Interviewer: The target is UPF0125 protein CV_3462 from Chromobacterium violaceum, possibly a single domain of it: MTEKLSVEVAYARPDRQWLVALTLPAGATALDAALASGILEACPELDRTALKLGVFGKAAKPDAALREHDRVEIYRPLLADPKEVRRQRAEAGKRMKKGG

The starting antibody Fv has heavy (HC) and light (LC) chains, each numbered sequentially: VH: EVQLLESGGGLVQPGGSLRLSCAASGFTLSNDEISWVRQAPGKGLEWVSSIGLDGDSIYYADSVKGRFTISRDNSKNTLYLQMNSLRAEDTAVYYCARRDIYVLFTDKSSVVWGQGTTVTVSS VL: QAVLTQPASLSASPGASASLTCTLRSGIDVSLYTIYWYQQKPGSPPQYLLRYLTESLKQQGSGVPSRFSGSKDASANAGILLISGLQSEDEADYYCMILHSGNNVFGGGTKLTVL

Here is the predicted structure of the unmutated complex.
Amino acid sequence: MTEKLSVEVAYARPDRQWLVALTLPAGATALDAALASGILEACPELDRTALKLGVFGKAAKPDAALREHDRVEIYRPLLADPKEVRRQRAEAGKRMKKGG
Amino acid sequence: EVQLLESGGGLVQPGGSLRLSCAASGFTLSNDEISWVRQAPGKGLEWVSSIGLDGDSIYYADSVKGRFTISRDNSKNTLYLQMNSLRAEDTAVYYCARRDIYVLFTDKSSVVWGQGTTVTVSS
Amino acid sequence: QAVLTQPASLSASPGASASLTCTLRSGIDVSLYTIYWYQQKPGSPPQYLLRYLTESLKQQGSGVPSRFSGSKDASANAGILLISGLQSEDEADYYCMILHSGNNVFGGGTKLTVL
Repeated sequence: MTEKLSVEVAYARPDRQWLVALTLPAGATALDAALASGILEACPELDRTALKLGVFGKAAKPDAALREHDRVEIYRPLLADPKEVRRQRAEAGKRMKKGG
Repeated sequence: EVQLLESGGGLVQPGGSLRLSCAASGFTLSNDEISWVRQAPGKGLEWVSSIGLDGDSIYYADSVKGRFTISRDNSKNTLYLQMNSLRAEDTAVYYCARRDIYVLFTDKSSVVWGQGTTVTVSS
Repeated sequence: QAVLTQPASLSASPGASASLTCTLRSGIDVSLYTIYWYQQKPGSPPQYLLRYLTESLKQQGSGVPSRFSGSKDASANAGILLISGLQSEDEADYYCMILHSGNNVFGGGTKLTVL
């Protein structure tokens, strides 16, 4: 029997914010939440191999276990200017994602 | 039901142009990521271009950059692919495909393909 | 160096199981990606089968039989499409796909023959 957790995943740029509610299995990690959120698909500036994550305003390791009603925060990368990331990705063939 | 219908394919000479259309029904096109994917005769699937929810998230495969332009007319709920400077290797069936960015793991069907429209680039 | 590698062909008998692999290039960790699977029959557009991130984070396409399932083999760095109880209508091309750096990256496809 797998219990479920209700969690949120948040990501913000200066011009947009994402807040995604998820139902995850008990034992789900901060990385699991980020990967399941669709945010990485919408936000091409985020590198899924090097995500910087937080829970309730404190840095969290990707393997940190989540609790009911936790909010996972994805931090912007050091090069988080969307126009500069878009330009770098266009040069490398990467795409820019839109958030909601 | 959600449907995508491509049109605008045909026979064109190298160097020519075509505009493909993808008419959406059963959903609002501007709410999802929509892609063009092509398949050359006897070959696999090749991604061509995508446009995101706000129209600012536009991407192209290296093989088509500078020649193809993706766009969307929200008033007609229609996606377009303007193809210029066509080459023989652009010969393919062109599909449009919709993918829901927000809701990866729900019971809804989240990926829909059109029926395709054929482009033949030949002298 | 292809991002996704699929065997070109696979054969299996009716009633048996087929395990179709989708191997990610070294340096691209399968555990970090949702693997999308598509079926294409001759003369038809591709059809969405399922996507898989983990056993508890997966989605079956509408109307896709439960004998189609996804998994991953971490030691092989591969996504797996398992088709159990093979039927003649399962004869088709099968493609995997990931969203990598904003691009829709497809595998080369596997032609499944049911003999």

Designer: All structures and binding effects here are computed, not measured.

Interviewer: What does L to I at LC position 99 do?

Designer: Predicted binding is greatly improved, and this candidate becomes the parent sequence. Both side chains rest against target E41 from CDR-L3, but LC I99 also hydrogen-bonds through its backbone to target R48. The pose shifts, bringing HC L53, Y59 and Y102 against target R16, P44 and W18, respectively. Isoleucine branches closer to the backbone, which may help seat the antibody in this sequence context.

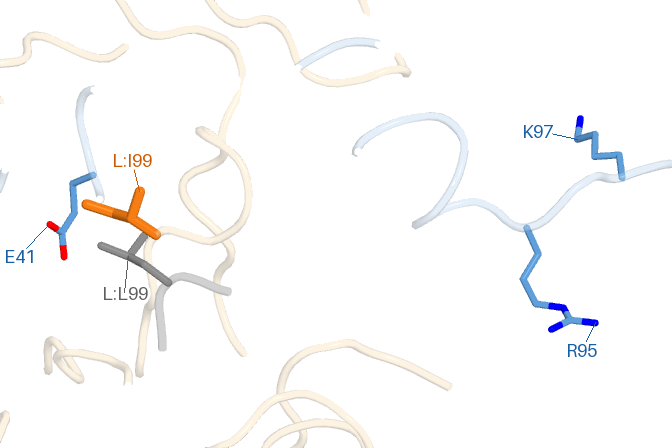
L to I at LC position 99, with the old side chain gray, the new one orange, and target E41, R95 and K97 blue. Throughout, dashed lines are the polar contacts of just the one model drawn; some don't hold up in repeat predictions, and the text doesn't count them.

Interviewer: And T to R at LC position 34, in CDR-L1?

Designer: Predicted binding is essentially unchanged, so threonine stays. It only grazes target E41, whereas arginine forms a salt bridge there and hydrogen-bonds to the backbone of target L35 and A36. However, the pose moves and the HC contacts just gained disappear, possibly cancelling the benefit.

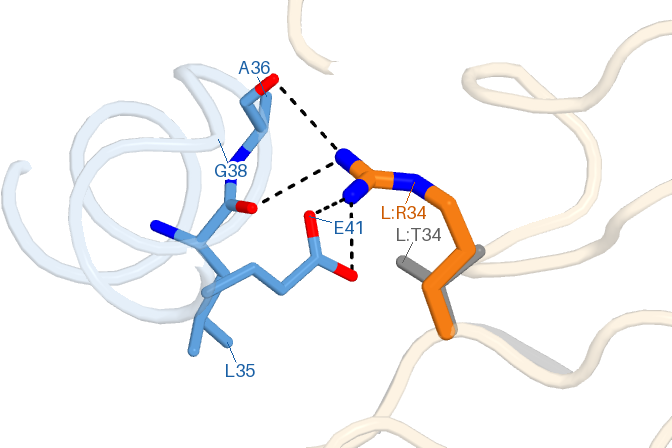
T to R at LC position 34, with target L35, A36, G38 and E41.

Interviewer: What about I to L at HC position 101, in CDR-H3?

Designer: Predicted affinity is about the same, and the edit is not kept. Leucine lies against target A42 as isoleucine does, reasonably for two similarly sized hydrophobic residues. New contacts elsewhere, including HC I51 with target K98, bring no evident advantage.

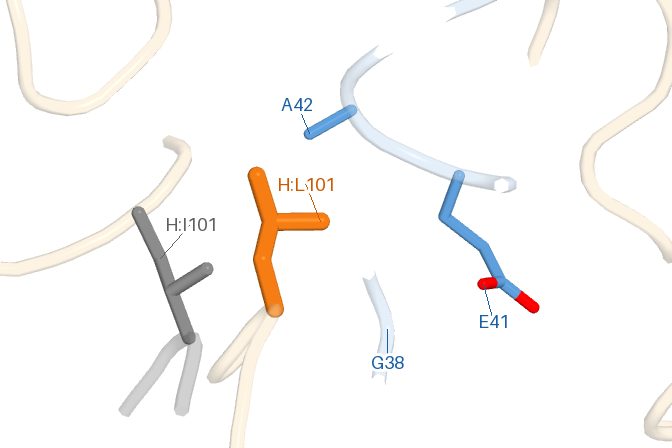
I to L at HC position 101, with target G38, E41 and A42.

Interviewer: And I to T at HC position 101?

Designer: This candidate is predicted to bind about as well as the parent sequence, which stays. The smaller threonine trades packing against target A42 for faint contact with target S37, G38 and I39. HC Y102 loses target G38, while HC S57 gains a hydrogen bond to target K98. A large hydrophobic side chain seems optional here.

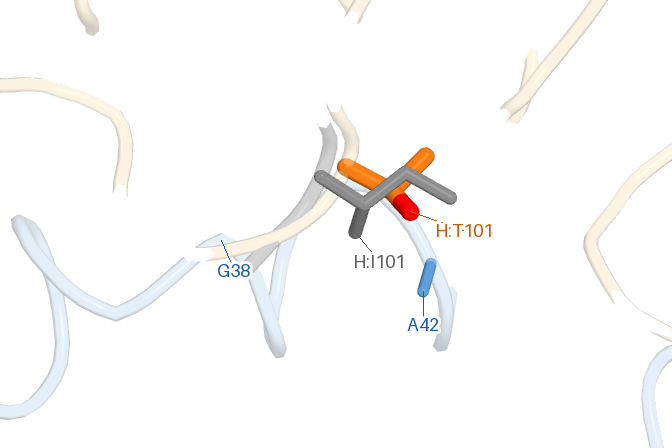
I to T at HC position 101, with target G38 and A42.

Interviewer: How does S to H at HC position 57 fare?

Designer: Predicted binding is reduced, so serine remains. In CDR-H2 it just brushes target R13 and A42, while histidine hydrogen-bonds to that arginine and to the alanine's backbone. The added bonds do not explain the decline, though accommodating a bulkier polar ring may carry a cost.

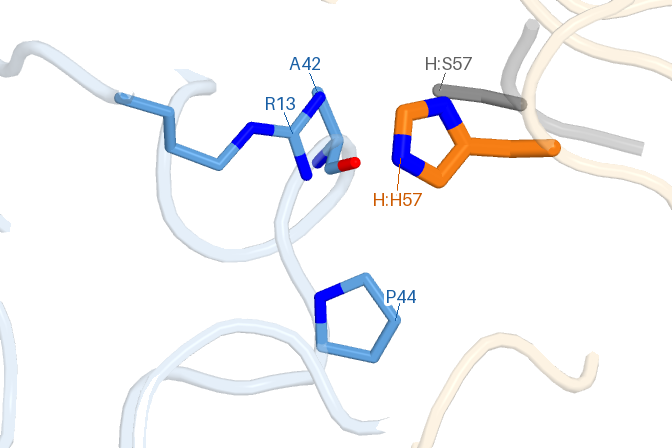
S to H at HC position 57, with target R13, A42 and P44.

Interviewer: What happens with L to K at LC position 57, in CDR-L2?

Designer: Predicted affinity is far lower, and the edit is dropped. Lysine keeps leucine's contacts with target L24 and A36 and adds a hydrogen bond to the backbone of target T23. But HC Y102 loses target G38, HC F105 loses target A36, and LC I99 loses its bond to target R48. A charge beside this nonpolar patch may unsettle the wider interface.

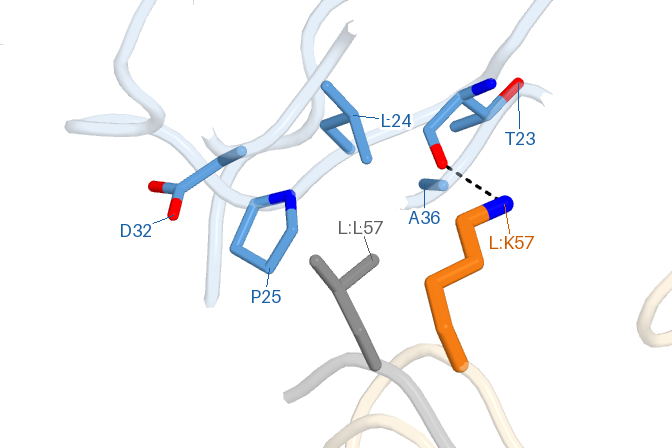
L to K at LC position 57, with target T23, L24, P25, D32 and A36.

Interviewer: And Y to G at LC position 33?

Designer: The candidate is predicted to bind far worse, so tyrosine stays. This CDR-L1 residue lies against target R48, and with glycine the antibody cannot be placed reliably on the target. Aromatic rings pair well with arginine, so losing that surface, perhaps along with some loop rigidity, is a plausible cause.

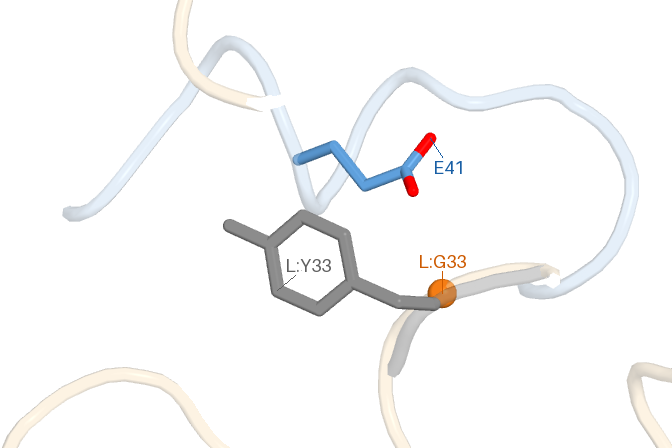
Y to G at LC position 33, with the old binder overlaid on the new pose and target E41 drawn.

Interviewer: What does I to S at HC position 101 give?

Designer: Lower predicted affinity, so isoleucine is retained. Serine gives up target A42 and finds no stable partner. HC L53 also leaves target R16, although HC D54 gains contacts with target R13 and R16. Since leucine and threonine are tolerated, the position may need a little nonpolar bulk, with threonine's extra methyl group being enough.

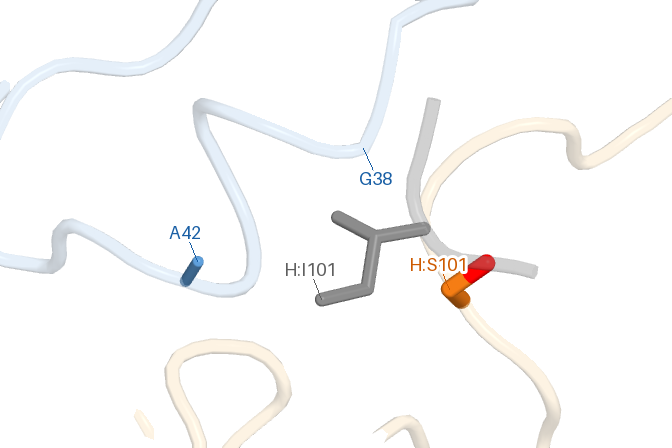
I to S at HC position 101, with target G38 and A42.

Interviewer: How about L to D at HC position 53, in CDR-H2?

Designer: Predicted binding is improved, making this the parent sequence. Leucine merely leans on target R16, a strand residue, whereas aspartate forms a salt bridge with it. The pose adjusts, and HC D54 settles against the same arginine. An acidic residue probably suits this positively charged neighborhood better than a hydrophobic one.

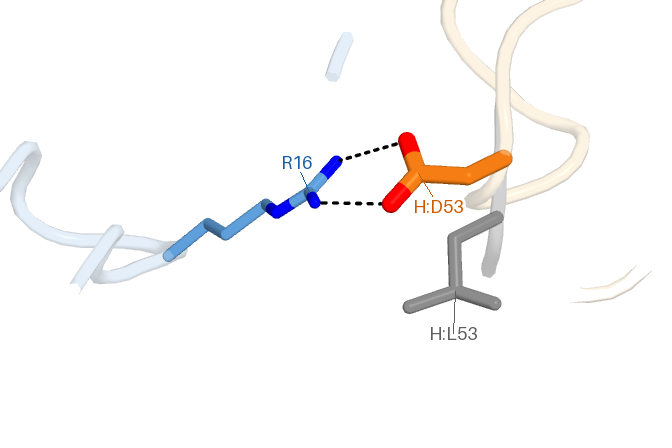
L to D at HC position 53, with target R16.

Interviewer: And I to T at HC position 58?

Designer: There is little change in predicted affinity, and the edit is left out. Isoleucine skims target K98, while threonine hydrogen-bonds to target R95 through both backbone and side chain. In the shifted pose, HC D56 gains a salt bridge to target K97 but HC D54 loses one to target R16, which looks like an even trade.

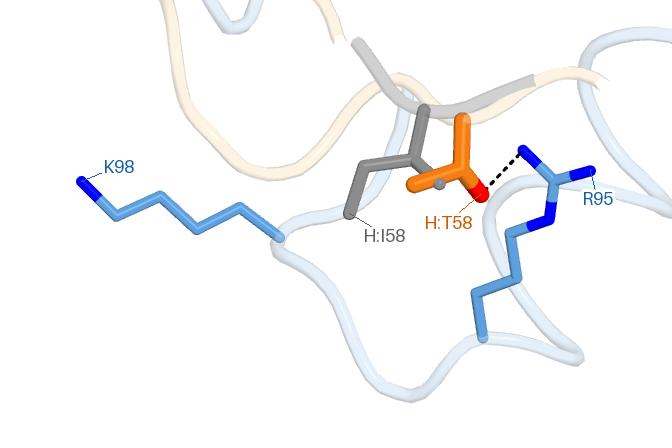
I to T at HC position 58, with target R95 and K98.

Interviewer: What follows from G to I at LC position 102, in CDR-L3?

Designer: It is predicted to bind worse, so glycine stays. Glycine lightly meets target E41 and P44, whereas isoleucine presses against target P44, A92, G93 and K94. The pose moves, separating HC D54, Y59 and Y102 from target R16, P44 and A42, respectively. The added bulk may displace contacts worth more than those it creates.

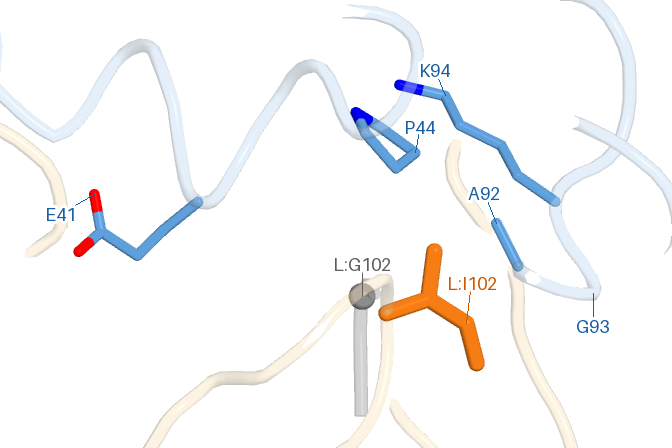
G to I at LC position 102, with target E41, P44, A92, G93 and K94.

Interviewer: What about the reversal, I to L at LC position 99?

Designer: Predicted binding is about unchanged, and the parent sequence keeps isoleucine. Despite a pose shift, leucine now makes both the contact with target E41 and the backbone hydrogen bond to target R48. Isoleucine's earlier advantage therefore seems to depend on context, and HC D53 may now support a similar arrangement.

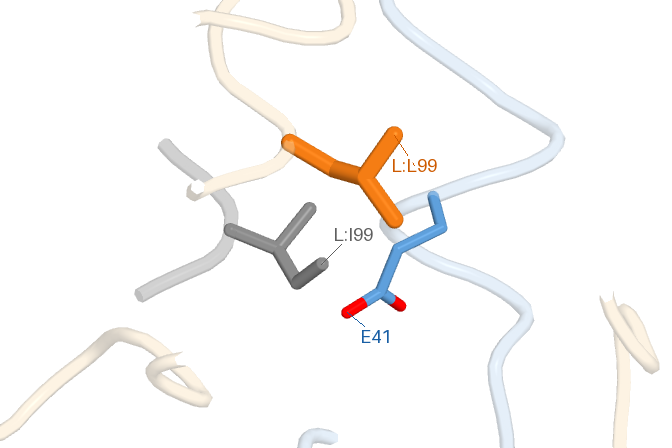
I to L at LC position 99, with target E41.

Interviewer: And T to N at LC position 34?

Designer: Predicted affinity holds level, so the edit is not adopted. Asparagine turns a marginal contact with target E41 into a hydrogen bond. As the pose shifts, HC D56 gains a salt bridge to target R95 and HC D54 loses its packing against target R16. As with arginine, engaging target E41 from here brings no net gain.

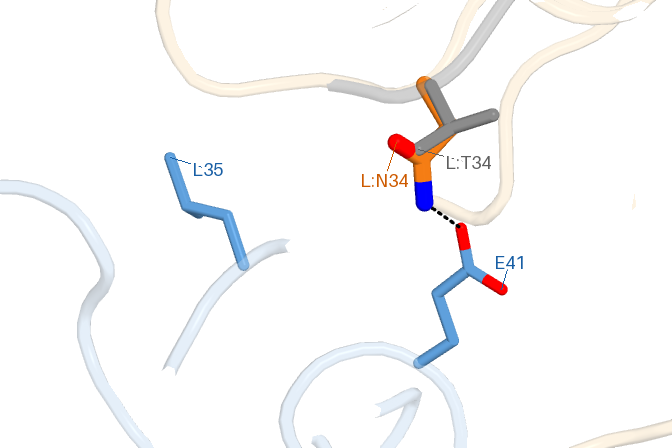
T to N at LC position 34, with target L35 and E41.

Interviewer: How does G to N at HC position 52 fare?

Designer: Predicted affinity is slightly higher, and the edit joins the parent sequence. Glycine has no consistent target contact at this CDR-H2 position, and asparagine only grazes target A42. That hardly explains the gain, though asparagine might steady the loop.

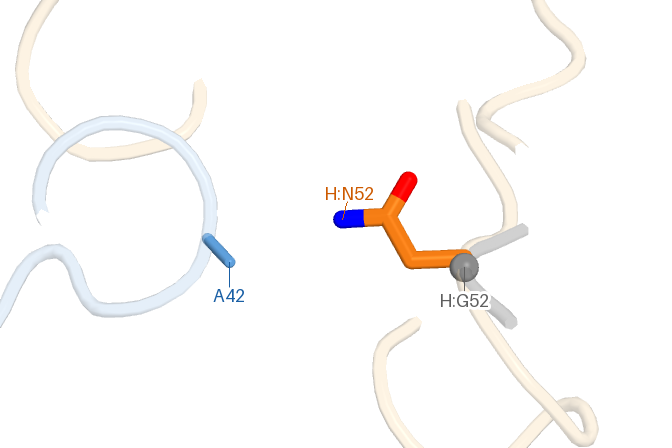
G to N at HC position 52, with target A42.

Interviewer: What does N to A at LC position 103 do?

Designer: It leaves predicted binding much the same, and asparagine stays. Neither residue engages the target consistently from this CDR-L3 position, which may explain the tolerance. Elsewhere, HC D56 picks up target K98 and G99, while LC L57 loses target A36.

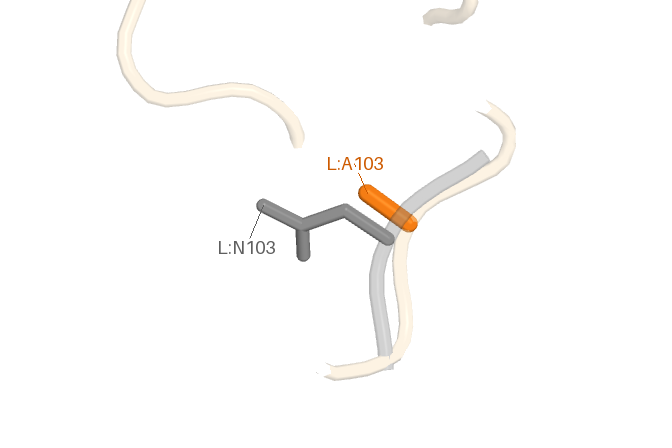
N to A at LC position 103, with no target residue near enough to draw.

Interviewer: And D to E at HC position 53?

Designer: The candidate is predicted to bind about equally well, so aspartate remains. The longer glutamate loses the packing and salt bridge with target R16 and finds no lasting replacement. That bridge alone is thus unlikely to explain aspartate's advantage over leucine. Negative charge nearby, or simply removing the hydrophobic side chain, could account for both results.

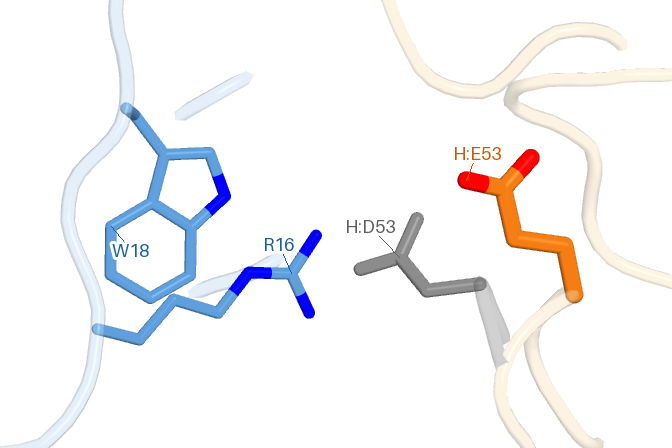
D to E at HC position 53, with target R16 and W18.

Interviewer: What about G to S at LC position 102?

Designer: Predicted binding is effectively unchanged, and glycine is kept. Serine firms up glycine's faint contact with target P44 and hydrogen-bonds to the backbone of target E41, while LC L57 loses target A36. There appears to be room for a small side chain, though not for isoleucine.

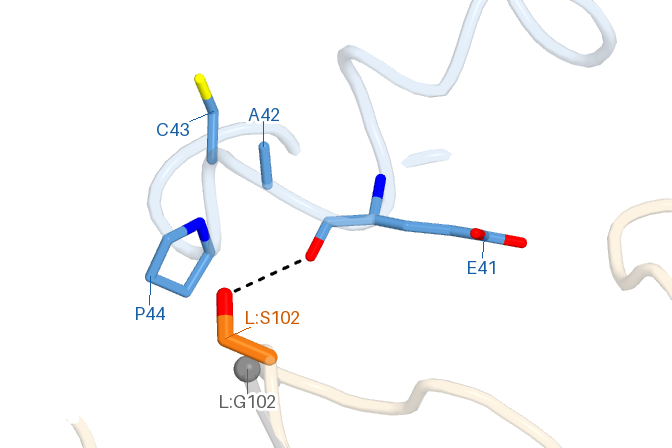
G to S at LC position 102, with the old binder overlaid on the new pose and target E41, A42, C43 and P44 drawn.

Interviewer: Which candidate is best overall?

Designer: The one combining L to I at LC position 99, L to D at HC position 53 and G to N at HC position 52. It is predicted to bind far better than the start, with a confidently modelled interface: VH: EVQLLESGGGLVQPGGSLRLSCAASGFTLSNDEISWVRQAPGKGLEWVSSINDDGDSIYYADSVKGRFTISRDNSKNTLYLQMNSLRAEDTAVYYCARRDIYVLFTDKSSVVWGQGTTVTVSS VL: QAVLTQPASLSASPGASASLTCTLRSGIDVSLYTIYWYQQKPGSPPQYLLRYLTESLKQQGSGVPSRFSGSKDASANAGILLISGLQSEDEADYYCMIIHSGNNVFGGGTKLTVL

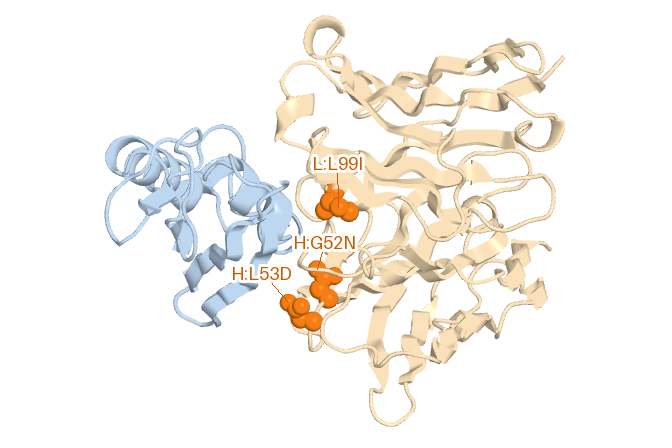
The final complex, with the target pale blue, the binder pale orange and side chains that differ from the start as orange spheres.

Interviewer: What does this target want from a binder?

Designer: The predictions favor an aromatic and hydrophobic CDR-H3. HC Y102 covers target W18, V20, G38, I39 and A42, HC F105 meets target A36, and HC V103 and L104 form backbone hydrogen bonds with target S37 and A36. Around them, HC Y59 meets target P44, LC L32 meets target R48 and T49, and LC L53 meets target L35. Those roles rest on modelled contacts alone.

The edits point to an aromatic residue at LC 33 against target R48, a nonpolar one at LC 57 near target A36, and an acidic one at HC 53 near target R16. LC 99 suits isoleucine, or leucine once HC D53 is present, and asparagine is slightly favored at HC 52.

The predictions disfavor glycine at LC 33 and lysine at LC 57 most strongly, followed by serine at HC 101, histidine at HC 57 and bulk at LC 102. They favor preserving the existing packing, since extra hydrogen bonds and salt bridges often leave predicted affinity no higher.